Designing a minibinder against YjcQ

The starting design is a helical minibinder of 86 residues, which rests its first and fourth helices against strands and loops of the YjcQ protein from an unclassified Collinsella. All structures and outcomes here are computed rather than measured, with each effect drawn from comparing modelled interfaces.

Target sequence: MKLSRPFSMTSEKTRRKRGKRHGNATSTGNSSTASGASMAKNDYHVIVYRILLYLYTCLKGGEDVDPKRLDEIALAAGANERYWHYILCSLLDYGFISGAVRVEVDNTFDRVYGLDGACITPRGIEYLTDNSFMAKVRKFLKDAKDIAPFI

Starting binder: NSEEQVRRRMKGLKAAARDVVKDPELLETLLRRFSKFEGGGHTYEDAIAELKEILKNDKLPPEFRELVEANKRRSERALRAERAAQ

Structure prediction before any mutation:
């Protein structure tokens, strides 16, 4: 399967942080909330960030990957099963993760198995730390007082 | 090539078995059977024969049975396509 660039989501640049704060004069201390920040909870880049960050944390800490923690990311995003596996396949295809295995199934979407053996790759680390979309997600989550641990 | 596709597909079924099959004795048997394909030189005929034997076990979880059946059908189609191209 050939994945188009997930980055083509920028066809509407308005998904990024817009500079229009002019309507929020009621409180200058008003930081972006998750619901008000123009990013949906199931945003592709947000989900990718959470996956890569978790795997990177496991790698740095020498901890085993727990598939339940990954399931919690999908659940928190409200990602349906097809979308979740699309994202996992894209991470494998771009070479951002390894160890997990794509399984092709007749007349339906590919599924990813073996997440307990998944590991972020050096390319994935570079994407997580240096990519502009990942930087925007990190800022978004920090402003919303969500988890955004320093990498 | 066909040998690489066989190896890749059997690796996938092995990973799926680890995730889906809860019975430890059945899982051990399945892992051993799929591991035979980690080396080179296996044909679609070899894979189809192995998957047929696995499907004879009536204790396969339904989800896993579906994955094995789908893989067998895909291998059969690939074999027919390979023969037609001769």
């Amino acid at each position: 399967m050939k994945l188009s660039r997930p980055f083509s989501m920028t066809s509407e640049k308005t998904r990024r942080k817009r500079g229009k704060r002019h309507g929020n004069a009621t409180s200058t201390g008003n930081s972006s909330t998750a619901s008000g920040a123009s990013m949906a909870k199931n945003d592709y880049h947000v989900i990718v960030y959470r996956i890569l960050l978790y795997l990177y944390t496991c790698l740095k800490g020498g901890e085993d990957v727990d598939p339940k923690r990954l399931d919690e990311i999908a659940l928190a995003a409200g990602a349906n099963e097809r979308y979740w596996h699309y994202i996992l396949c894209s991470l494998l295809d771009y070479g951002f993760i390894s160890g997990a295995v794509r399984v092709e199934v007749d007349n339906t979407f590919d599924r990813v198995y073996g997440l307990d053996g998944a590991c972020i790759t050096p390319r994935g680390i570079e994407y997580l730390t240096d990519n502009s979309f990942m930087a925007k997600v990190r800022k978004f989550l920090k402003d919303a007082k969500d988890i955004a641990p320093f990498i | 090539n066909s040998e690489e596709q066989v190896r890749r597909r059997m690796k996938g079924l092995k990973a799926a078995a680890r995730d889906v099959v809860k019975d430890p004795e059945l899982l051990e048997t399945l892992l051993r059977r799929f591991s035979k394909f980690e080396g080179g030189g296996h044909t679609y005929e070899d894979a189809i024969a192995e998957l047929k034997e696995i499907l004879k076990n009536d204790k396969l979880p339904p989800e896993f049975r579906e994955l094995v059946e789908a893989n067998k059908r895909r291998s059969e189609r690939a074999l027919r396509a390979e023969r037609a191209a001769q």

On the binder's helix 1, A15 lies against the target's V101, while A16 and D19 lie against its Y113. D19 also hydrogen bonds to the backbone of target G114, close to the negatively charged D116. From helix 4, L67 reaches the same tyrosine and A70 touches the target's D106. Binder R73 and R77 form salt bridges with D106, and R74 forms one with the target's E104. Each trial makes one mutation in the running best, which at first is this design.

Trial 1 is D19N, in helix 1. Against the running best, it is predicted to leave a far poorer binder. Asparagine keeps the size of aspartate and removes the charge beside target D116, which looks attractive on paper. Yet the variant has no reliable docking arrangement. The carboxylate may matter more as a hydrogen bond acceptor for the target's G114 backbone than it costs in repulsion.

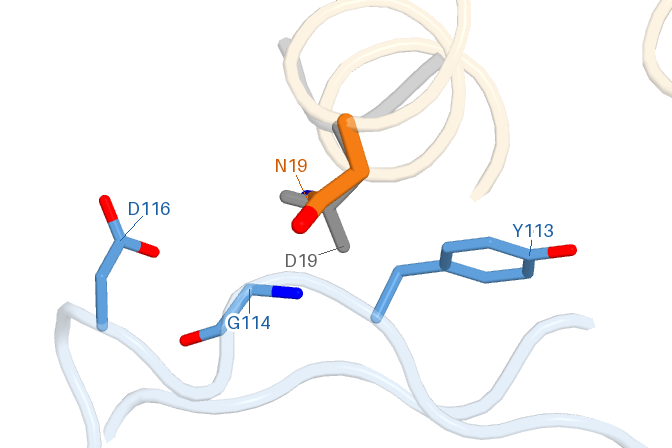
Binder mutation D19N near target Y113, G114 and D116, with the old side chain in gray, the new one in orange and target residues in blue. Here and below, any dashes link polar atoms that lie close in one sampled model; the description keeps to bonds found in a majority of the models.

Trial 2 tries D19S. With this mutation, the binder is expected to bind much less strongly. Serine can hydrogen bond, but it is shorter and may be unable to both reach target G114 and cover Y113 as aspartate does. The complex is too uncertain to check this.

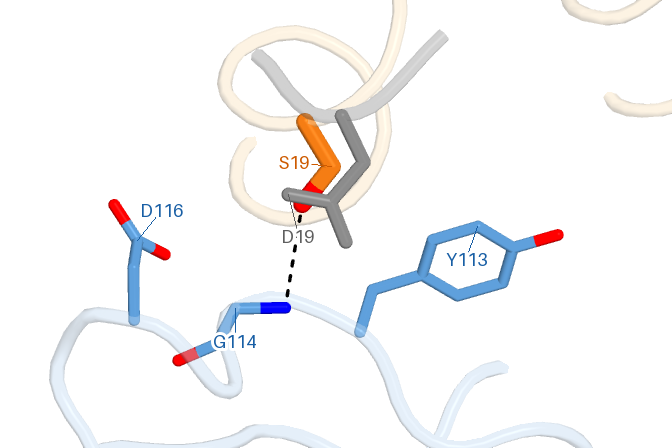
D19S beside the target's Y113, G114 and D116.

Trial 3 is A16L, also in helix 1. Judged against the running best, its predicted hold on the target is far looser. Alanine sets a single methyl group against target Y113, and with leucine the binder finds no dependable placement. A plausible reading is that the helix lies too near the ring to admit more bulk.

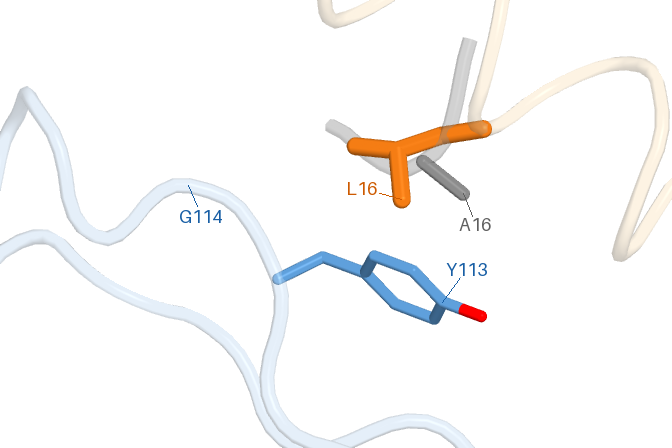
A16L with target residues Y113 and G114.

Trial 4 changes the neighbouring residue with A15G. Per the model, binding moves sharply downward, and the binder's position becomes uncertain. Glycine removes the methyl group that touches target V101 and makes a helix more flexible, and either could contribute. The starting design remains the running best.

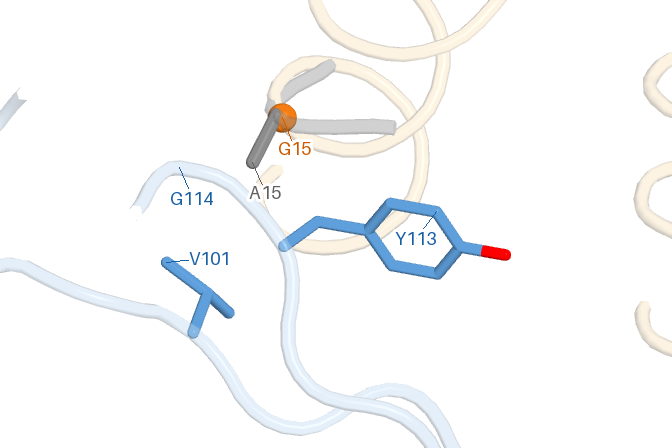
The A15G variant laid onto the earlier design's pose, near target V101, Y113 and G114.

Trial 5 moves to helix 4 with R73N. Versus the running best, it is predicted to bind better. The arginine's salt bridge to target D106 gives way to a hydrogen bond from asparagine to the same residue. A short amide may suit this distance better than a long, mobile side chain, especially with binder R77 also supplying positive charge. R73N is carried forward.

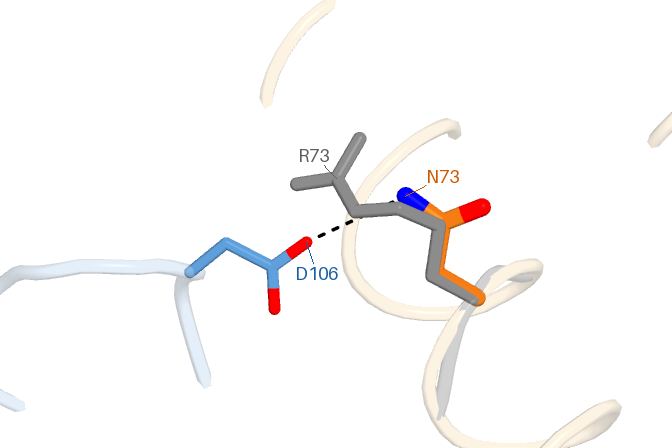
R73N at target D106, with the old binder laid onto the new pose.

Trial 6 makes N73K in this new running best. The mutation is predicted to leave a poorer binder. Lysine only grazes target D106, where asparagine makes a hydrogen bond. Binder L67 also loses its contact with target V105, and A70 its contact with D106. Both long cations fare worse than asparagine, suggesting that fit counts for more than charge here.

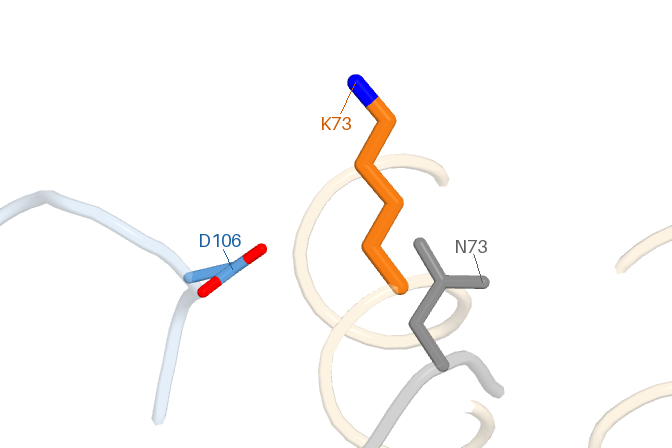
N73K next to the target's D106.

Trial 7 is E63F, earlier in helix 4. Edited this way, the binder is expected to bind far less strongly. In the running best, E63 hydrogen bonds to target Y113. Phenylalanine might in principle stack on a tyrosine, but its ring cannot replace that bond, and no trustworthy complex emerges.

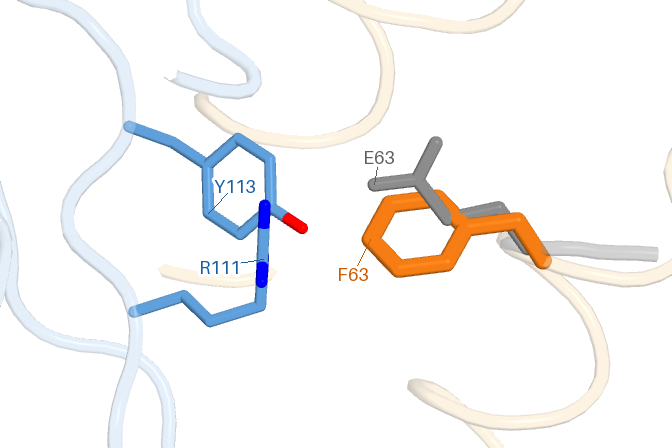
The E63F variant laid onto the earlier design's pose, near target R111 and Y113.

Trial 8 tests E63D. Its modelled hold on the target is much looser than that of the running best. Aspartate keeps the charge but is one carbon shorter, and it makes no lasting contact in place of the bond to target Y113. Binder L67 and A70 also come away from target V105, and R74 loses a salt bridge to D106. Reach appears to matter as well as chemistry.

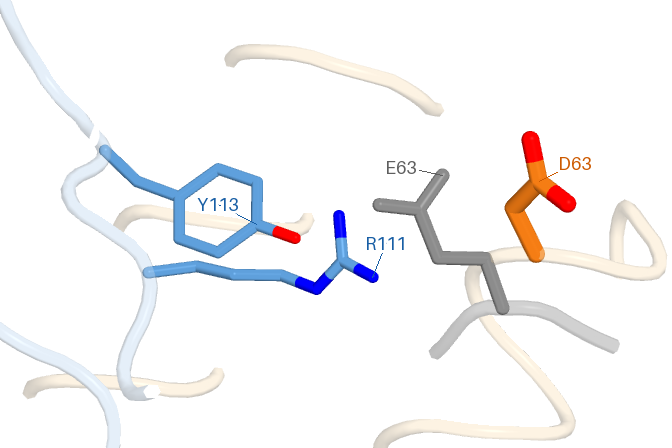
E63D with the target's R111 and Y113.

Trial 9 returns to helix 1 with A15R. Predicted binding moves downward. Alanine, which by now rests on target Y113, is replaced by a side chain that lies against V101 and hydrogen bonds to the backbones of G99 and G114. Elsewhere, however, salt bridges disappear between binder R9 and target E104, and between binder R74 and target D106. Arginine may gain its local contacts by shifting the whole binder, so a mutation has to be judged across the full interface.

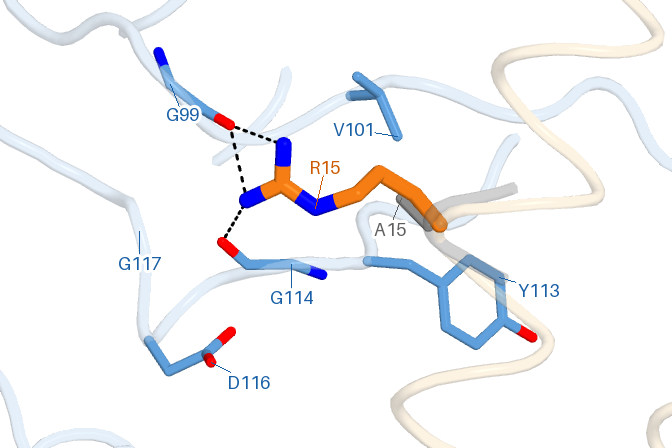
A15R among target residues G99, V101, Y113 and G114.

Trial 10 is N71Y, in helix 4. Versus the running best, it is computed to bind far worse. Like asparagine, tyrosine hydrogen bonds to the backbone of target E104, and it adds packing against V103 and E104. But binder R9 loses its salt bridge to E104, and A70 leaves target V105. The ring may wedge the surfaces apart, although these contact changes do not fully explain so large a drop.

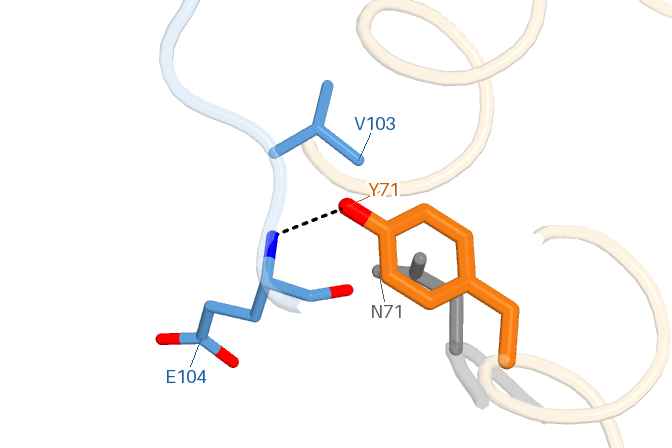
N71Y beside target V103 and E104.

Trial 11 tries A16V in helix 1. Against the running best, it is predicted to leave a much poorer binder, with no settled position on the target. Valine is smaller than leucine, but it branches next to the backbone and is less comfortable in a helix than alanine. Even this modest enlargement seems too much opposite target Y113.

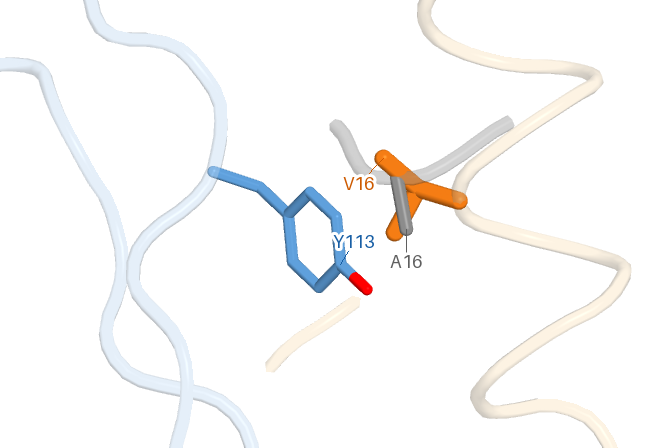
A16V facing the target's Y113.

Trial 12 is D19F. With this mutation, binding is expected to be far weaker. Phenylalanine offers a ring to target Y113 and removes the charge near D116, but its side chain cannot hydrogen bond to G114, and the docking is again unreliable. Three different replacements now point to a specific need for aspartate's shape and carboxylate.

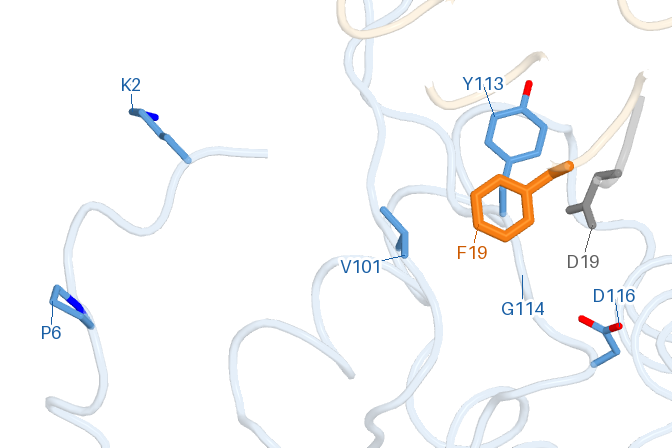
D19F near target V101, Y113, G114 and D116.

Trial 13 revisits A16L, this time with R73N present. The variant's predicted hold is far looser than that of the running best. As before, exchanging the methyl on target Y113 for leucine leaves no credible complex. The improvement in helix 4 apparently does nothing to make room in helix 1.

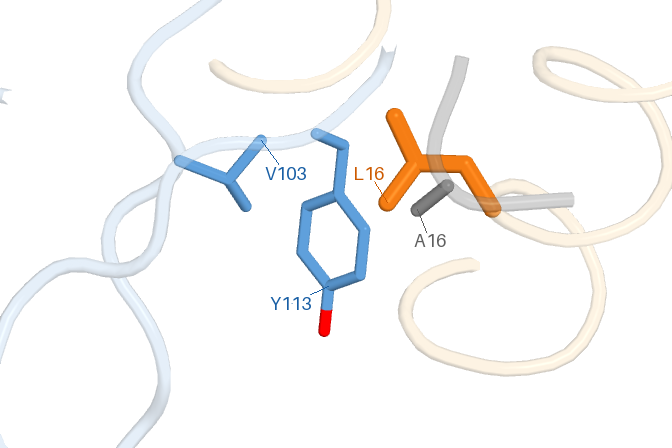
A16L with target V103 and Y113.

Trial 14 is E63L, in helix 4. Per the model, binding moves downward, though less steeply than with phenylalanine or aspartate. Leucine merely brushes target R111 and Y113. None of the three replacements is seen to keep the hydrogen bond to Y113, which suggests that this position needs both glutamate's length and its polar tip.

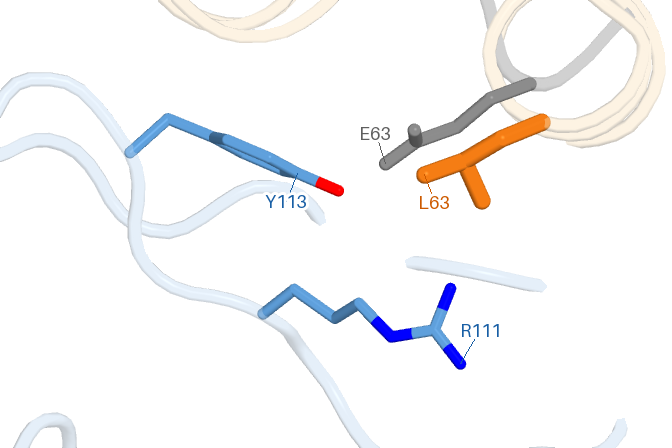
E63L beside the target's R111 and Y113.

Trial 15 makes L67A, one turn further along. Versus the running best, it is predicted to bind worse. Leucine spans target V105 and Y113, whereas alanine makes only faint contact with V103, E104 and V105. Binder E63 gains some packing on Y113, apparently too little to compensate. This site seems to need nonpolar bulk to fill the space between valine and tyrosine.

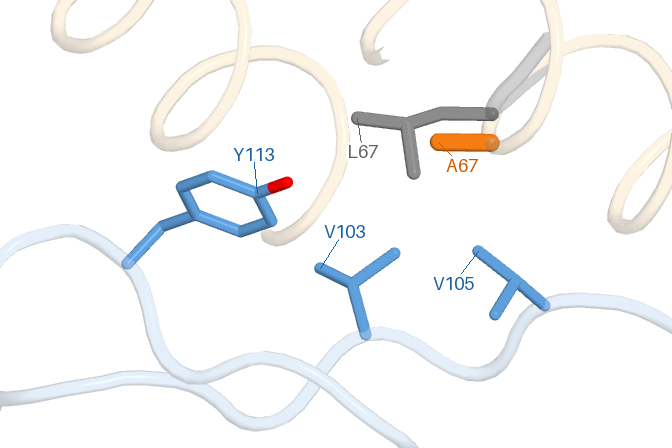
L67A among target V103, V105 and Y113.

Trial 16 is R8K, in helix 1. Against the running best, it is predicted to give a better binder. Both side chains are positive, and neither keeps a steady contact with the target. The gain appears in helix 4, where binder E66 forms a salt bridge with target R111. The effect is presumably indirect, and the contacts do not show how it arises. R8K joins R73N in the running best.

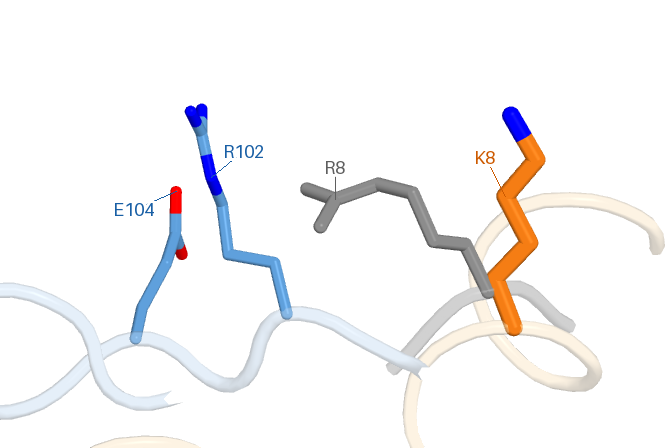
R8K with the target's R102 and E104.

Trial 17 tests E66R, in helix 4. So edited, the binder is expected to bind less strongly. Glutamate lies against target V105 and pairs with R111, while arginine holds on to neither. The reversal puts a positive charge near a positive target residue, which probably turns the side chain away. E66 stays.

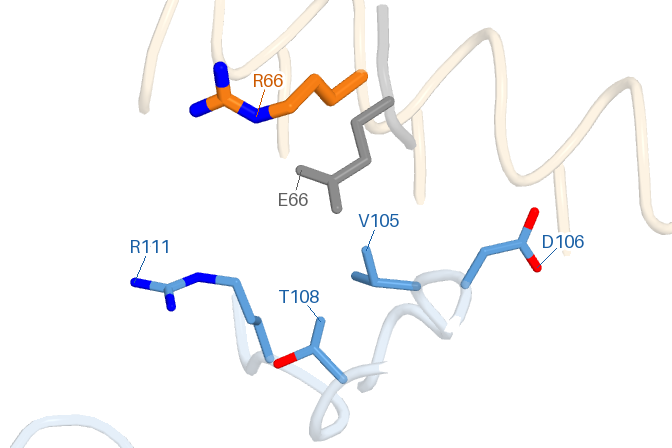
E66R near target V105, D106, T108 and R111.

Trial 18 is A70S, also in helix 4. Judged against the running best, its modelled hold on the target is firmer. Serine preserves alanine's packing on target V105 and D106 and adds a hydrogen bond to the D106 backbone. Loops often leave backbone groups free to pair, and a hydroxyl can reach one with little added bulk. The mutation is kept.

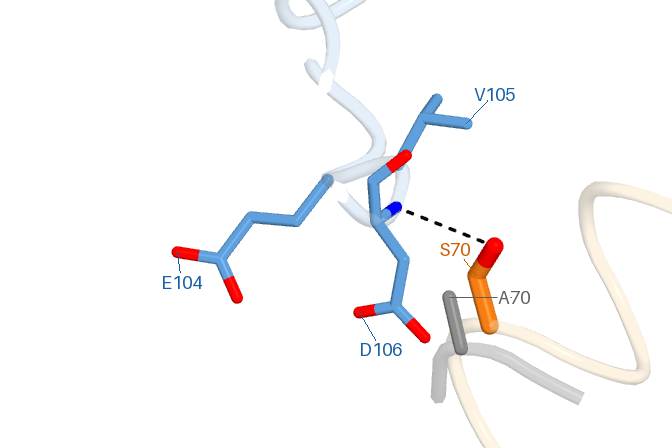
A70S against the target's E104, V105 and D106.

The best design overall carries R8K, A70S and R73N, and it is predicted to bind far better than the starting design, with a confidently modelled interface.

Final binder: NSEEQVRKRMKGLKAAARDVVKDPELLETLLRRFSKFEGGGHTYEDAIAELKEILKNDKLPPEFRELVESNKNRSERALRAERAAQ

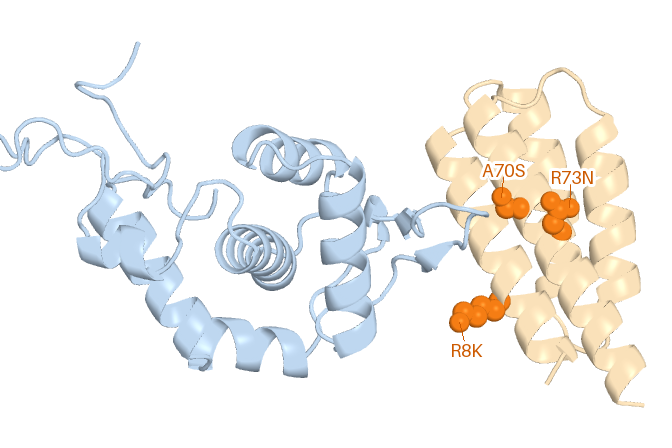
The whole final complex, with the target in pale blue, the binder in pale orange and the side chains that differ from the start as orange spheres.

The predictions favor a binder that closely surrounds the target's Y113. That means alanine at binder positions 15 and 16, leucine at 67 to span Y113 and V105, and glutamate at 63 to hydrogen bond to the tyrosine. Aspartate is preferred at 19, where it bonds to the target's G114 backbone despite the nearby D116. Binder V20 on Y113 and K11 on V101 add further packing, though neither is tested by mutation.

Along the target loop from E104 to D106, the predictions favor small polar side chains that make direct hydrogen bonds: serine at binder position 70 and asparagine at 71 and 73. Around them, binder R9, R74 and R77, also untested, pair with the target's E104 and D106, while binder E66 pairs with its R111. Lysine is preferred to arginine at binder position 8, for reasons that remain unclear.

The changes to avoid, by these predictions, are extra bulk at binder positions 15, 16 and 71, glycine at 15, trimming L67, replacing D19 or E63 even with close relatives, and positive side chains at 66 or 73. A new contact seems to help this interface only when the surrounding contacts survive.